# Fitting a nanobody to a greasy helical face of an SCP2 domain

The surface covered here was a mostly helical, mostly greasy face of the target. Leucine, isoleucine, valine, methionine, proline and phenylalanine side chains made up most of it, with a tyrosine at one side and a lysine and a glutamine offering some polarity. The target was an SCP2 domain-containing protein from an unclassified Achromatium; SCP2 domains are best known for binding lipids. The binder was a nanobody, a single antibody domain that makes contact mainly through three loops, CDR1, CDR2 and CDR3.

Target sequence: MPYTRSCVSHYLTLPMQLLPQEVRYKIAAQILNMIFHKERNQGDLDFLENHQVRIALADANLDVLITLKNRQIYPITKDETPELTISGTIYDYLLLIAGREDPDTLFFQRRLSMQGDTGLGVHLKNFLAAIDYTTLPLGNFIQPTVNKGLSFYEWLM

Starting nanobody: QVQLVETGGGLVQAGGSLRLSCAASGNIPSPLFWGWYRQAPGKQRELVAAIFLGGLILYADSVQGRFTISRDNAKNAVYLQMNSLTPEDTAVYFCNAIILYPGPGPRAELYWGQGTQVTVSS

In silico complex, binder last:
Amino acid sequence: MPYTRSCVSHYLTLPMQLLPQEVRYKIAAQILNMIFHKERNQGDLDFLENHQVRIALADANLDVLITLKNRQIYPITKDETPELTISGTIYDYLLLIAGREDPDTLFFQRRLSMQGDTGLGVHLKNFLAAIDYTTLPLGNFIQPTVNKGLSFYEWLM
Amino acid sequence: QVQLVETGGGLVQAGGSLRLSCAASGNIPSPLFWGWYRQAPGKQRELVAAIFLGGLILYADSVQGRFTISRDNAKNAVYLQMNSLTPEDTAVYFCNAIILYPGPGPRAELYWGQGTQVTVSS
């Protein structure tokens, strides 16, 4: 089963891997700004101000390096060392966003992991734990994409 | 085999509008992704707008509210309506598309257009 999911993740991300890094990073940052619009405006992400965080899809060898400025998420396309890296599989990120798995459970089971600045890591964990995933503004595109992605992975199981 | 052809560029006064079109030749599946990009002299190519097969649309901050991307799946075409143009919008505009081909070992192909010049005079 894990082998099948890894193969699926590789196939599903092939189109994104064809795009230049700059384009992928801009797409990822805009999606994050849309998903966390409420939390950004409430100041819940202000701990990221001028810090560099890498978000990695371990099973697809894809990532994005981001920072926060004036409550907006920006991609960092320069060659900079991240202060913190959060890593997980596509399936586990989908479970998180859909509210089908608790972030503390995912970290305890090592399905999500963090490396780097401990203080920044504690803030990020607390942020993820405080989100009401049932109210995320996934909209008419992101919500069906998450649902179809989860169904597809689970069909292969 | 597949070629992307941009049309609709040209010279326009500041405050004006242009509509760019990009069409794919050949019998192809509807692209998973269309993107519009621009490259001004001496600058790197930058993403302007993108549209996914499922309907997700993204814009660069500099064009948000002024530009509108749309697609016609029947014609395998993507469009960029550019309103309220300023001289800073002057660039060569490129489209690209990602097409996923079915079959054993499905494959994805990225295609770029050759570009169309947009010039906005003050």

Residues are numbered sequentially along each chain, not by an antibody scheme. The structures were computed, and every effect is a prediction model's judgement of the interface that no experiment has confirmed.

In the starting model, the binder's CDR1 placed Leu32 on target Pro15 and Phe33 on target Leu19 and Ile27. From CDR2, Phe52, Leu56 and Leu58 covered target Ile27, Gln30, Met34 and Phe141, while the backbone of Tyr59 hydrogen-bonded to Gln30. CDR3 supplied Ile98, Pro106, Ala108 and Leu110, which lay against target residues Tyr11, Leu14, Pro15, Leu18 and Leu19. Each trial below changed the running best, meaning the best design up to that point.

## Trial 1: Phe33Arg/Leu56Asp

This trial put a positive charge in CDR1 and a negative one in CDR2. The modelled interface deteriorated sharply, and the starting design remained the running best. Phe33 had rested on target Leu19 and Ile27, and Leu56 on Met34 and Phe141. With both mutations, the model could no longer place the binder with confidence, so there were no new contacts to compare. A likely reason is that charged groups gain little from greasy neighbors and lose water when buried. The two mutations were not separated.

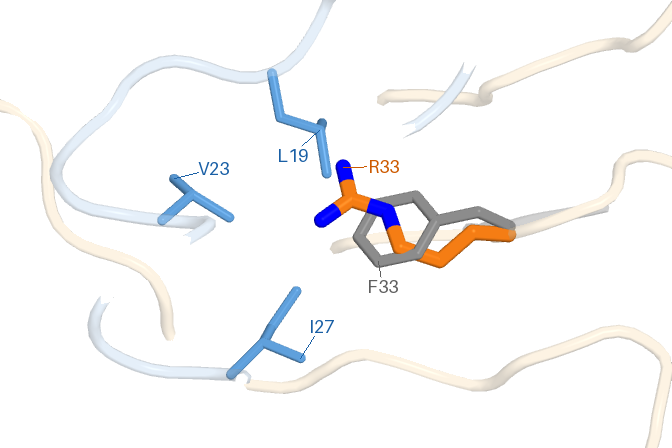
Phe33Arg beside target Leu19, Val23 and Ile27, with the old side chain gray, the new one orange, the target blue, and the variant laid onto the earlier design's pose. Throughout, dashed lines are the polar contacts of just the one model drawn; the text counts only contacts that most of the models share.

## Trial 2: Leu110Ser

Here a large greasy residue late in CDR3 became a small polar one. Predicted binding was essentially unchanged, and the running best stayed as it was. Leu110 had lain against target Leu18, and Ser110 still did. The smaller side chain kept the contact, which suggests that the bulk of Leu110 added little.

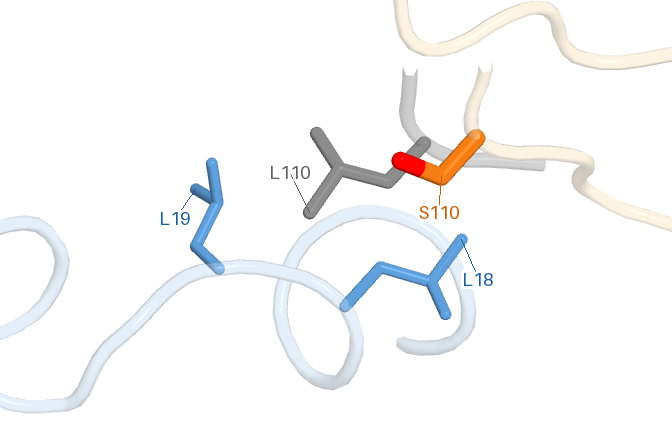
Leu110Ser beside target Leu18 and Leu19.

## Trial 3: Leu32Thr/Gly105Pro

One mutation shortened a CDR1 side chain and made it more polar; the other replaced a flexible glycine in CDR3 with rigid proline. Together they were expected to enhance affinity, and the pair was carried forward as the new running best. Thr32 kept the contact that Leu32 had made with target Pro15. Gly105 had made no steady contact, and Pro105 only grazed Tyr11. These small differences do not explain the gain, nor do they show which mutation produced it.

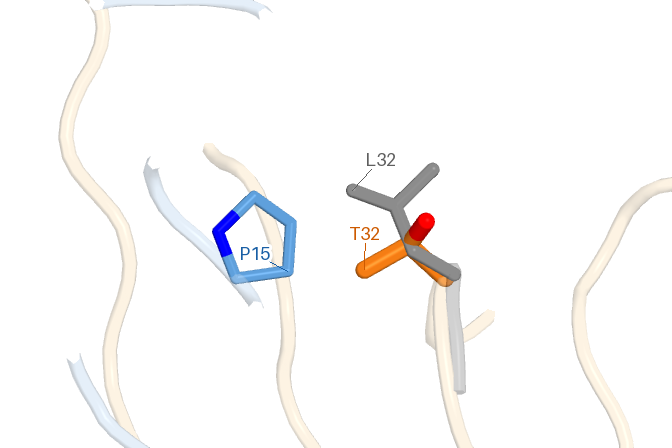
Leu32Thr beside target Pro15.

## Trial 4: Leu56Gln/Arg107His

The CDR2 mutation swapped a greasy side chain for a polar one of similar length, while the CDR3 mutation replaced arginine with histidine. The predicted effect was strongly negative, so neither was kept. In the running best, Leu56 nestled among target Ile31, Met34 and Phe141, whereas Arg107 just brushed Leu14. The model lost confidence in the binder's placement once both had changed. Glutamine's polar end would probably be poorly satisfied among those greasy residues, though the histidine may have contributed too.

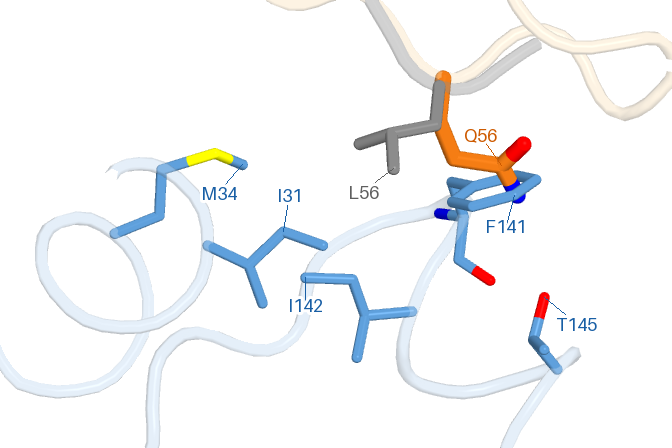
Leu56Gln beside target Ile31, Met34, Phe141, Ile142 and Thr145, with the variant laid onto the earlier design's pose.

## Trial 5: Thr32Leu/Leu58Gln

This trial returned leucine to position 32 and tested a polar residue at position 58 in CDR2. Predicted binding was far weaker, and the running best was retained. Thr32 had sat on target Pro15, and Leu58 on Ile27 and Gln30. Again no confident placement emerged. Losing a greasy side chain beside Ile27 may have been costly, but the trial could not separate that from the change at position 32.

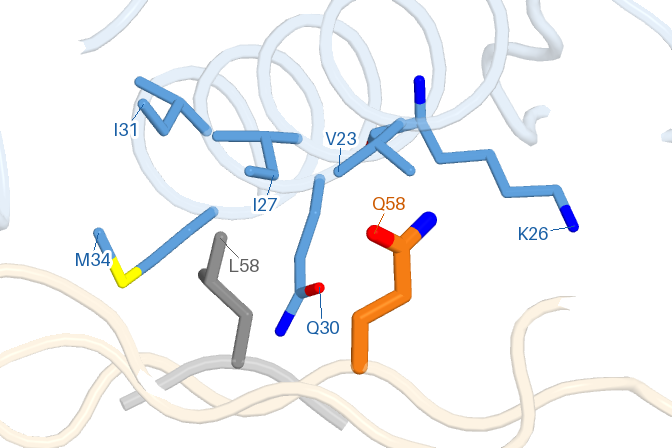
Leu58Gln beside target Val23, Lys26, Ile27, Gln30, Ile31 and Met34.

## Trial 6: Gly55Ile

A CDR2 glycine, which has no side chain, became a bulky greasy isoleucine. The modelled interface improved, and the mutation was carried forward in a new running best. Gly55 had only skimmed target Phe141; Ile55 lay firmly against it. The whole binder also shifted. Phe33 gained Val23, Leu56 gained Ile27, and Phe52 exchanged Phe141 for Met16. In return, the Tyr59 backbone hydrogen bond to Gln30 and the contact between Leu110 and Leu18 were lost. The new greasy surface against Phe141 probably helped, although the shift makes its share hard to judge.

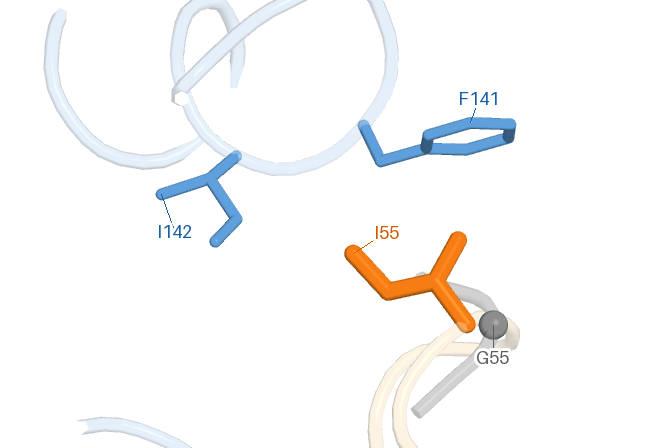
Gly55Ile beside target Phe141 and Ile142, with the old binder laid onto the new pose.

## Trial 7: Ile57Leu/Pro105Ile

Ile57 in CDR2 became its isomer leucine, and Pro105 in CDR3 became isoleucine. No meaningful change was predicted, and the running best stood. Residue 57 grazed target Gln30 before and after. Pro105 had lightly touched Tyr11, and Ile105 made no steady contact. Both positions seem to lie at the margin of the interface, which fits the flat result.

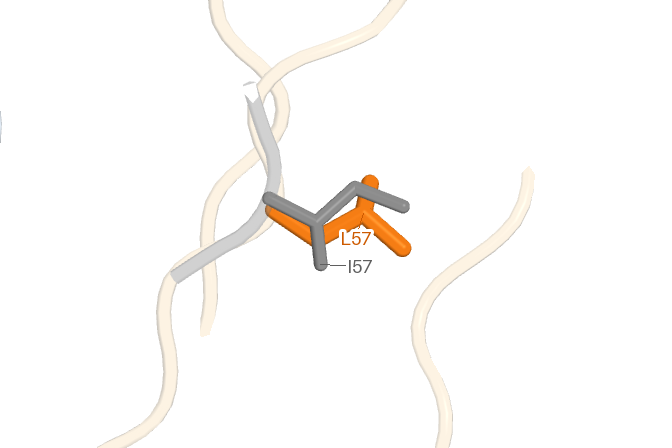
Ile57Leu, with no target residue close enough to be drawn.

## Trial 8: Thr32Leu/Arg107Tyr

Leucine came back at position 32, this time with an aromatic tyrosine replacing Arg107 in CDR3. The pair was expected to reduce affinity, and the running best was kept. Leu32 still rested on target Pro15, and Tyr107 touched Leu14 as lightly as the arginine had. Elsewhere, Leu110 gained Leu18 while Leu100 lost Leu14. That exchange does not clearly account for the decline, and the two mutations remained entangled.

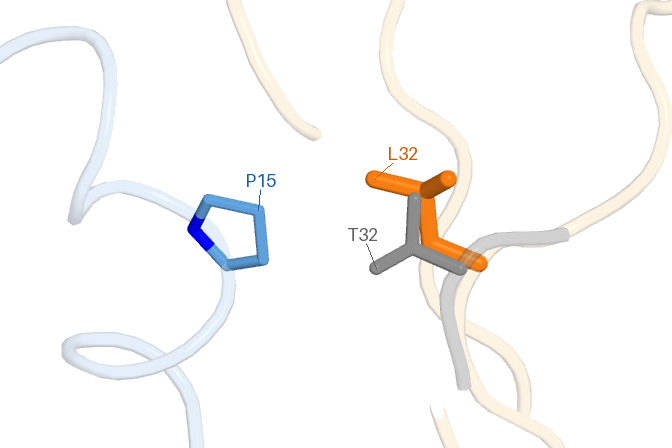
Thr32Leu beside target Pro15.

## Trial 9: Ile55Leu/Leu110Val

Both mutations traded one greasy side chain for another, in CDR2 and CDR3. The predicted effect was neutral, leaving the running best in place. Leu55 held on to target Phe141 just as Ile55 had. Val110 settled on Leu18, which Leu110 had only grazed, but Leu58 lost its contact with Gln30. Similar greasy character at both positions probably explains the small overall effect.

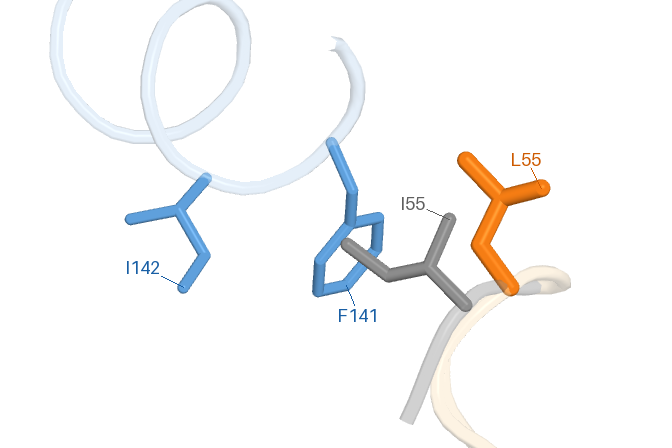
Ile55Leu beside target Phe141 and Ile142.

## Trial 10: Leu56Val

This mutation trimmed a CDR2 side chain but kept it greasy. Stronger binding was predicted, and Val56 entered the running best. The local contacts alone would not have suggested it: Leu56 had touched target Ile27, Gln30, Ile31 and Met34, while Val56 kept only Gln30 and Ile31. In CDR3, however, Leu100 gained Tyr11 and Ala108 gained Leu18. The smaller side chain may have let the rest of the interface settle better, but the contacts do not prove it.

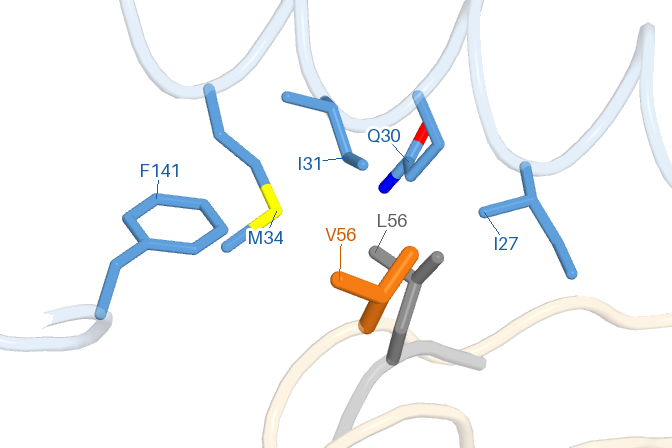
Leu56Val beside target Ile27, Gln30, Ile31, Met34 and Phe141.

## Trial 11: Pro105Gly

The CDR3 proline was returned to the original glycine. Predicted binding barely moved, so the running best kept its proline. Neither residue made steady contact with the target, although Ala108 lost Leu18. In this later design, then, proline itself seemed to matter little. That hints that Thr32 mattered more in trial 3, without proving it.

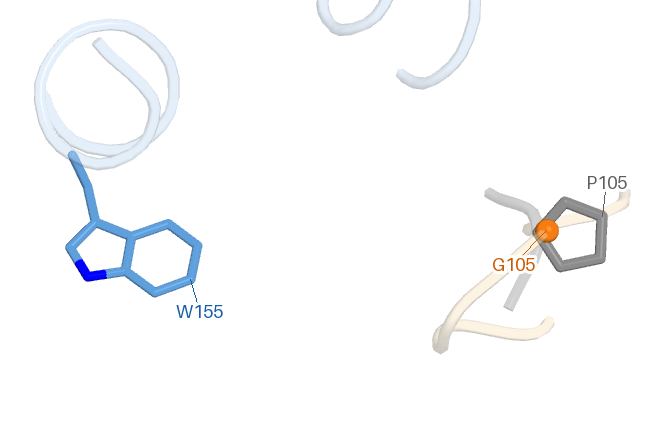
Pro105Gly beside target Trp155.

## Trial 12: Pro102Ile

Another CDR3 proline was replaced, here by a more flexible and greasy isoleucine. The modelled interface held steady, and the mutation was not adopted. Both side chains merely brushed target Tyr11, so the position probably had little to gain or lose.

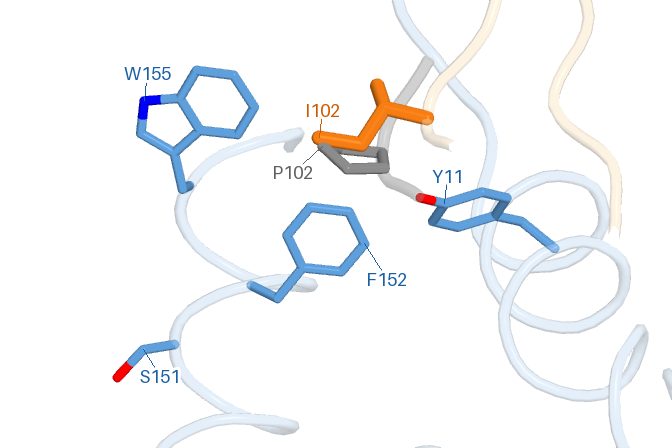
Pro102Ile beside target Tyr11, Ser151, Phe152 and Trp155.

## Trial 13: Glu109Asp

This CDR3 mutation kept the negative charge but shortened the side chain. It was expected neither to help nor to hurt, and the running best was unchanged. Glu109 and Asp109 both made slight contact with target Leu18, though Ala108 lost its own contact there. Keeping the charge at a lightly used position is consistent with the flat result.

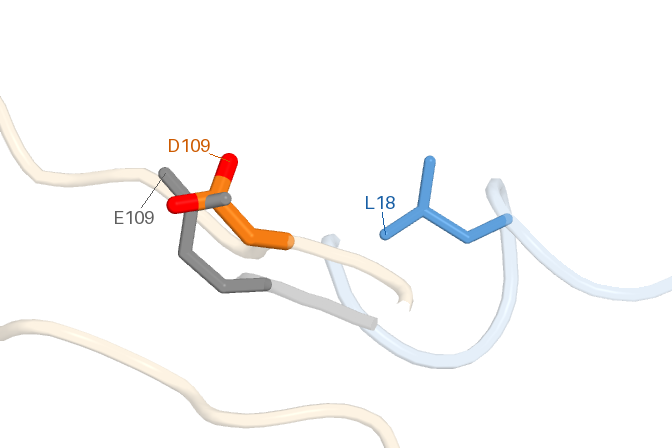
Glu109Asp beside target Leu18.

## Trial 14: Leu58Ile/Pro106Glu

In CDR2, leucine became its isomer isoleucine; in CDR3, a proline became a negatively charged glutamate. The predicted effect was positive, and both mutations joined the running best. Ile58 kept all of Leu58's contacts, with target Lys26, Ile27 and Gln30. Glu106 stayed against Tyr11, as Pro106 had, while Ala108 lost Leu18. The contact lists therefore do not explain the gain, and credit cannot be divided between the two.

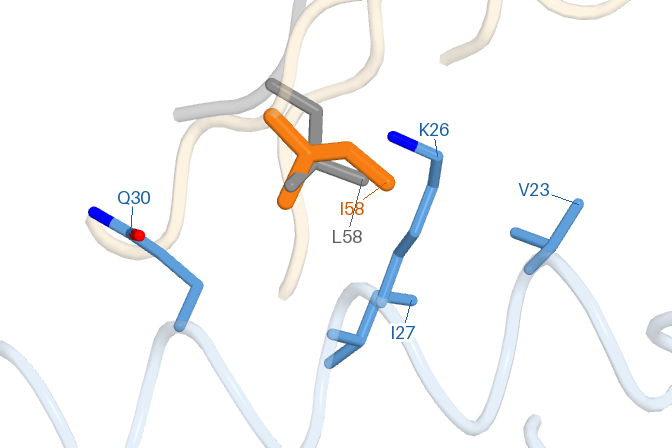
Leu58Ile beside target Val23, Lys26, Ile27 and Gln30.

## Trial 15: Ile98Leu

Ile98 in CDR3 became leucine, a side chain of the same size but different branching. The mutation was expected to hurt badly, and it was rejected. Ile98 had touched target Pro15, Leu18 and Leu19; Leu98 lost Leu19, and nearby Leu100 lost Pro15. The altered shape probably fitted this spot less well, though two lost contacts seem a modest explanation for so large a drop.

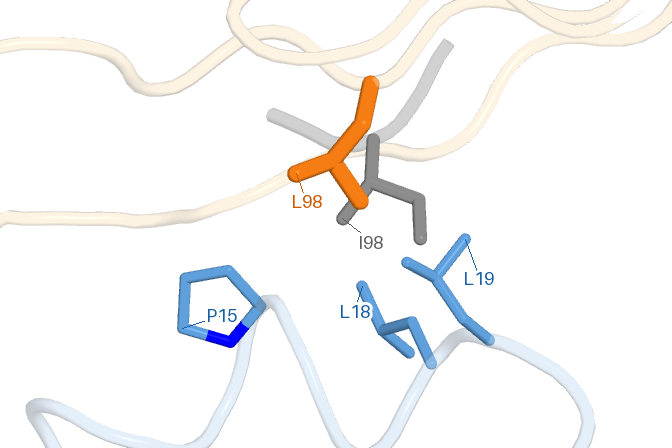
Ile98Leu beside target Pro15, Leu18 and Leu19.

## The best design

The overall best was the design from trial 14, predicted to bind far more strongly than the starting nanobody. It combined Leu32Thr, Gly55Ile, Leu56Val, Leu58Ile, Gly105Pro and Pro106Glu.

Best nanobody: QVQLVETGGGLVQAGGSLRLSCAASGNIPSPTFWGWYRQAPGKQRELVAAIFLGIVIIYADSVQGRFTISRDNAKNAVYLQMNSLTPEDTAVYFCNAIILYPGPPERAELYWGQGTQVTVSS

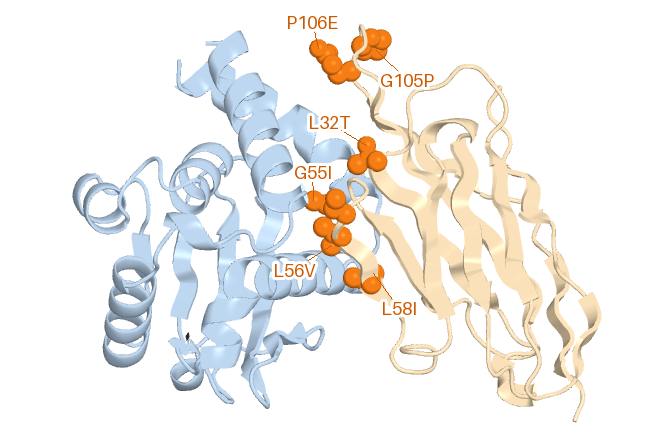
The whole final complex, with the target pale blue, the binder pale orange, and the side chains that differ from the start shown as orange spheres.

## What this target wants from a binder

The predictions favored a greasy CDR2 against target Ile27, Gln30, Ile31, Met34 and Phe141. Position 55 wanted a bulky greasy side chain, with isoleucine and leucine seemingly interchangeable. At 56, valine was preferred to leucine, while the designs carrying aspartate or glutamine fared badly, each alongside a second mutation. At 58, isoleucine appeared in a favorable pair and glutamine in a very unfavorable one.

In CDR3, Ile98 was the most clearly supported choice: even leucine was predicted to be costly over target Pro15, Leu18 and Leu19. Glu106 was acceptable beside Tyr11, but its own benefit was never isolated. Positions 102, 105, 109 and 110 tolerated the changes tried, so they promised less.

In CDR1, the predictions favored keeping Phe33 against Leu19, Val23 and Ile27, since its replacement by arginine was part of a failed pair. They also leaned toward Thr32 on Pro15, because both pairs that restored leucine were predicted to be worse. The main thing to avoid was placing charged or strongly polar side chains at the greasy center, especially at 33, 56 and 58, though each of those warnings came from paired mutations.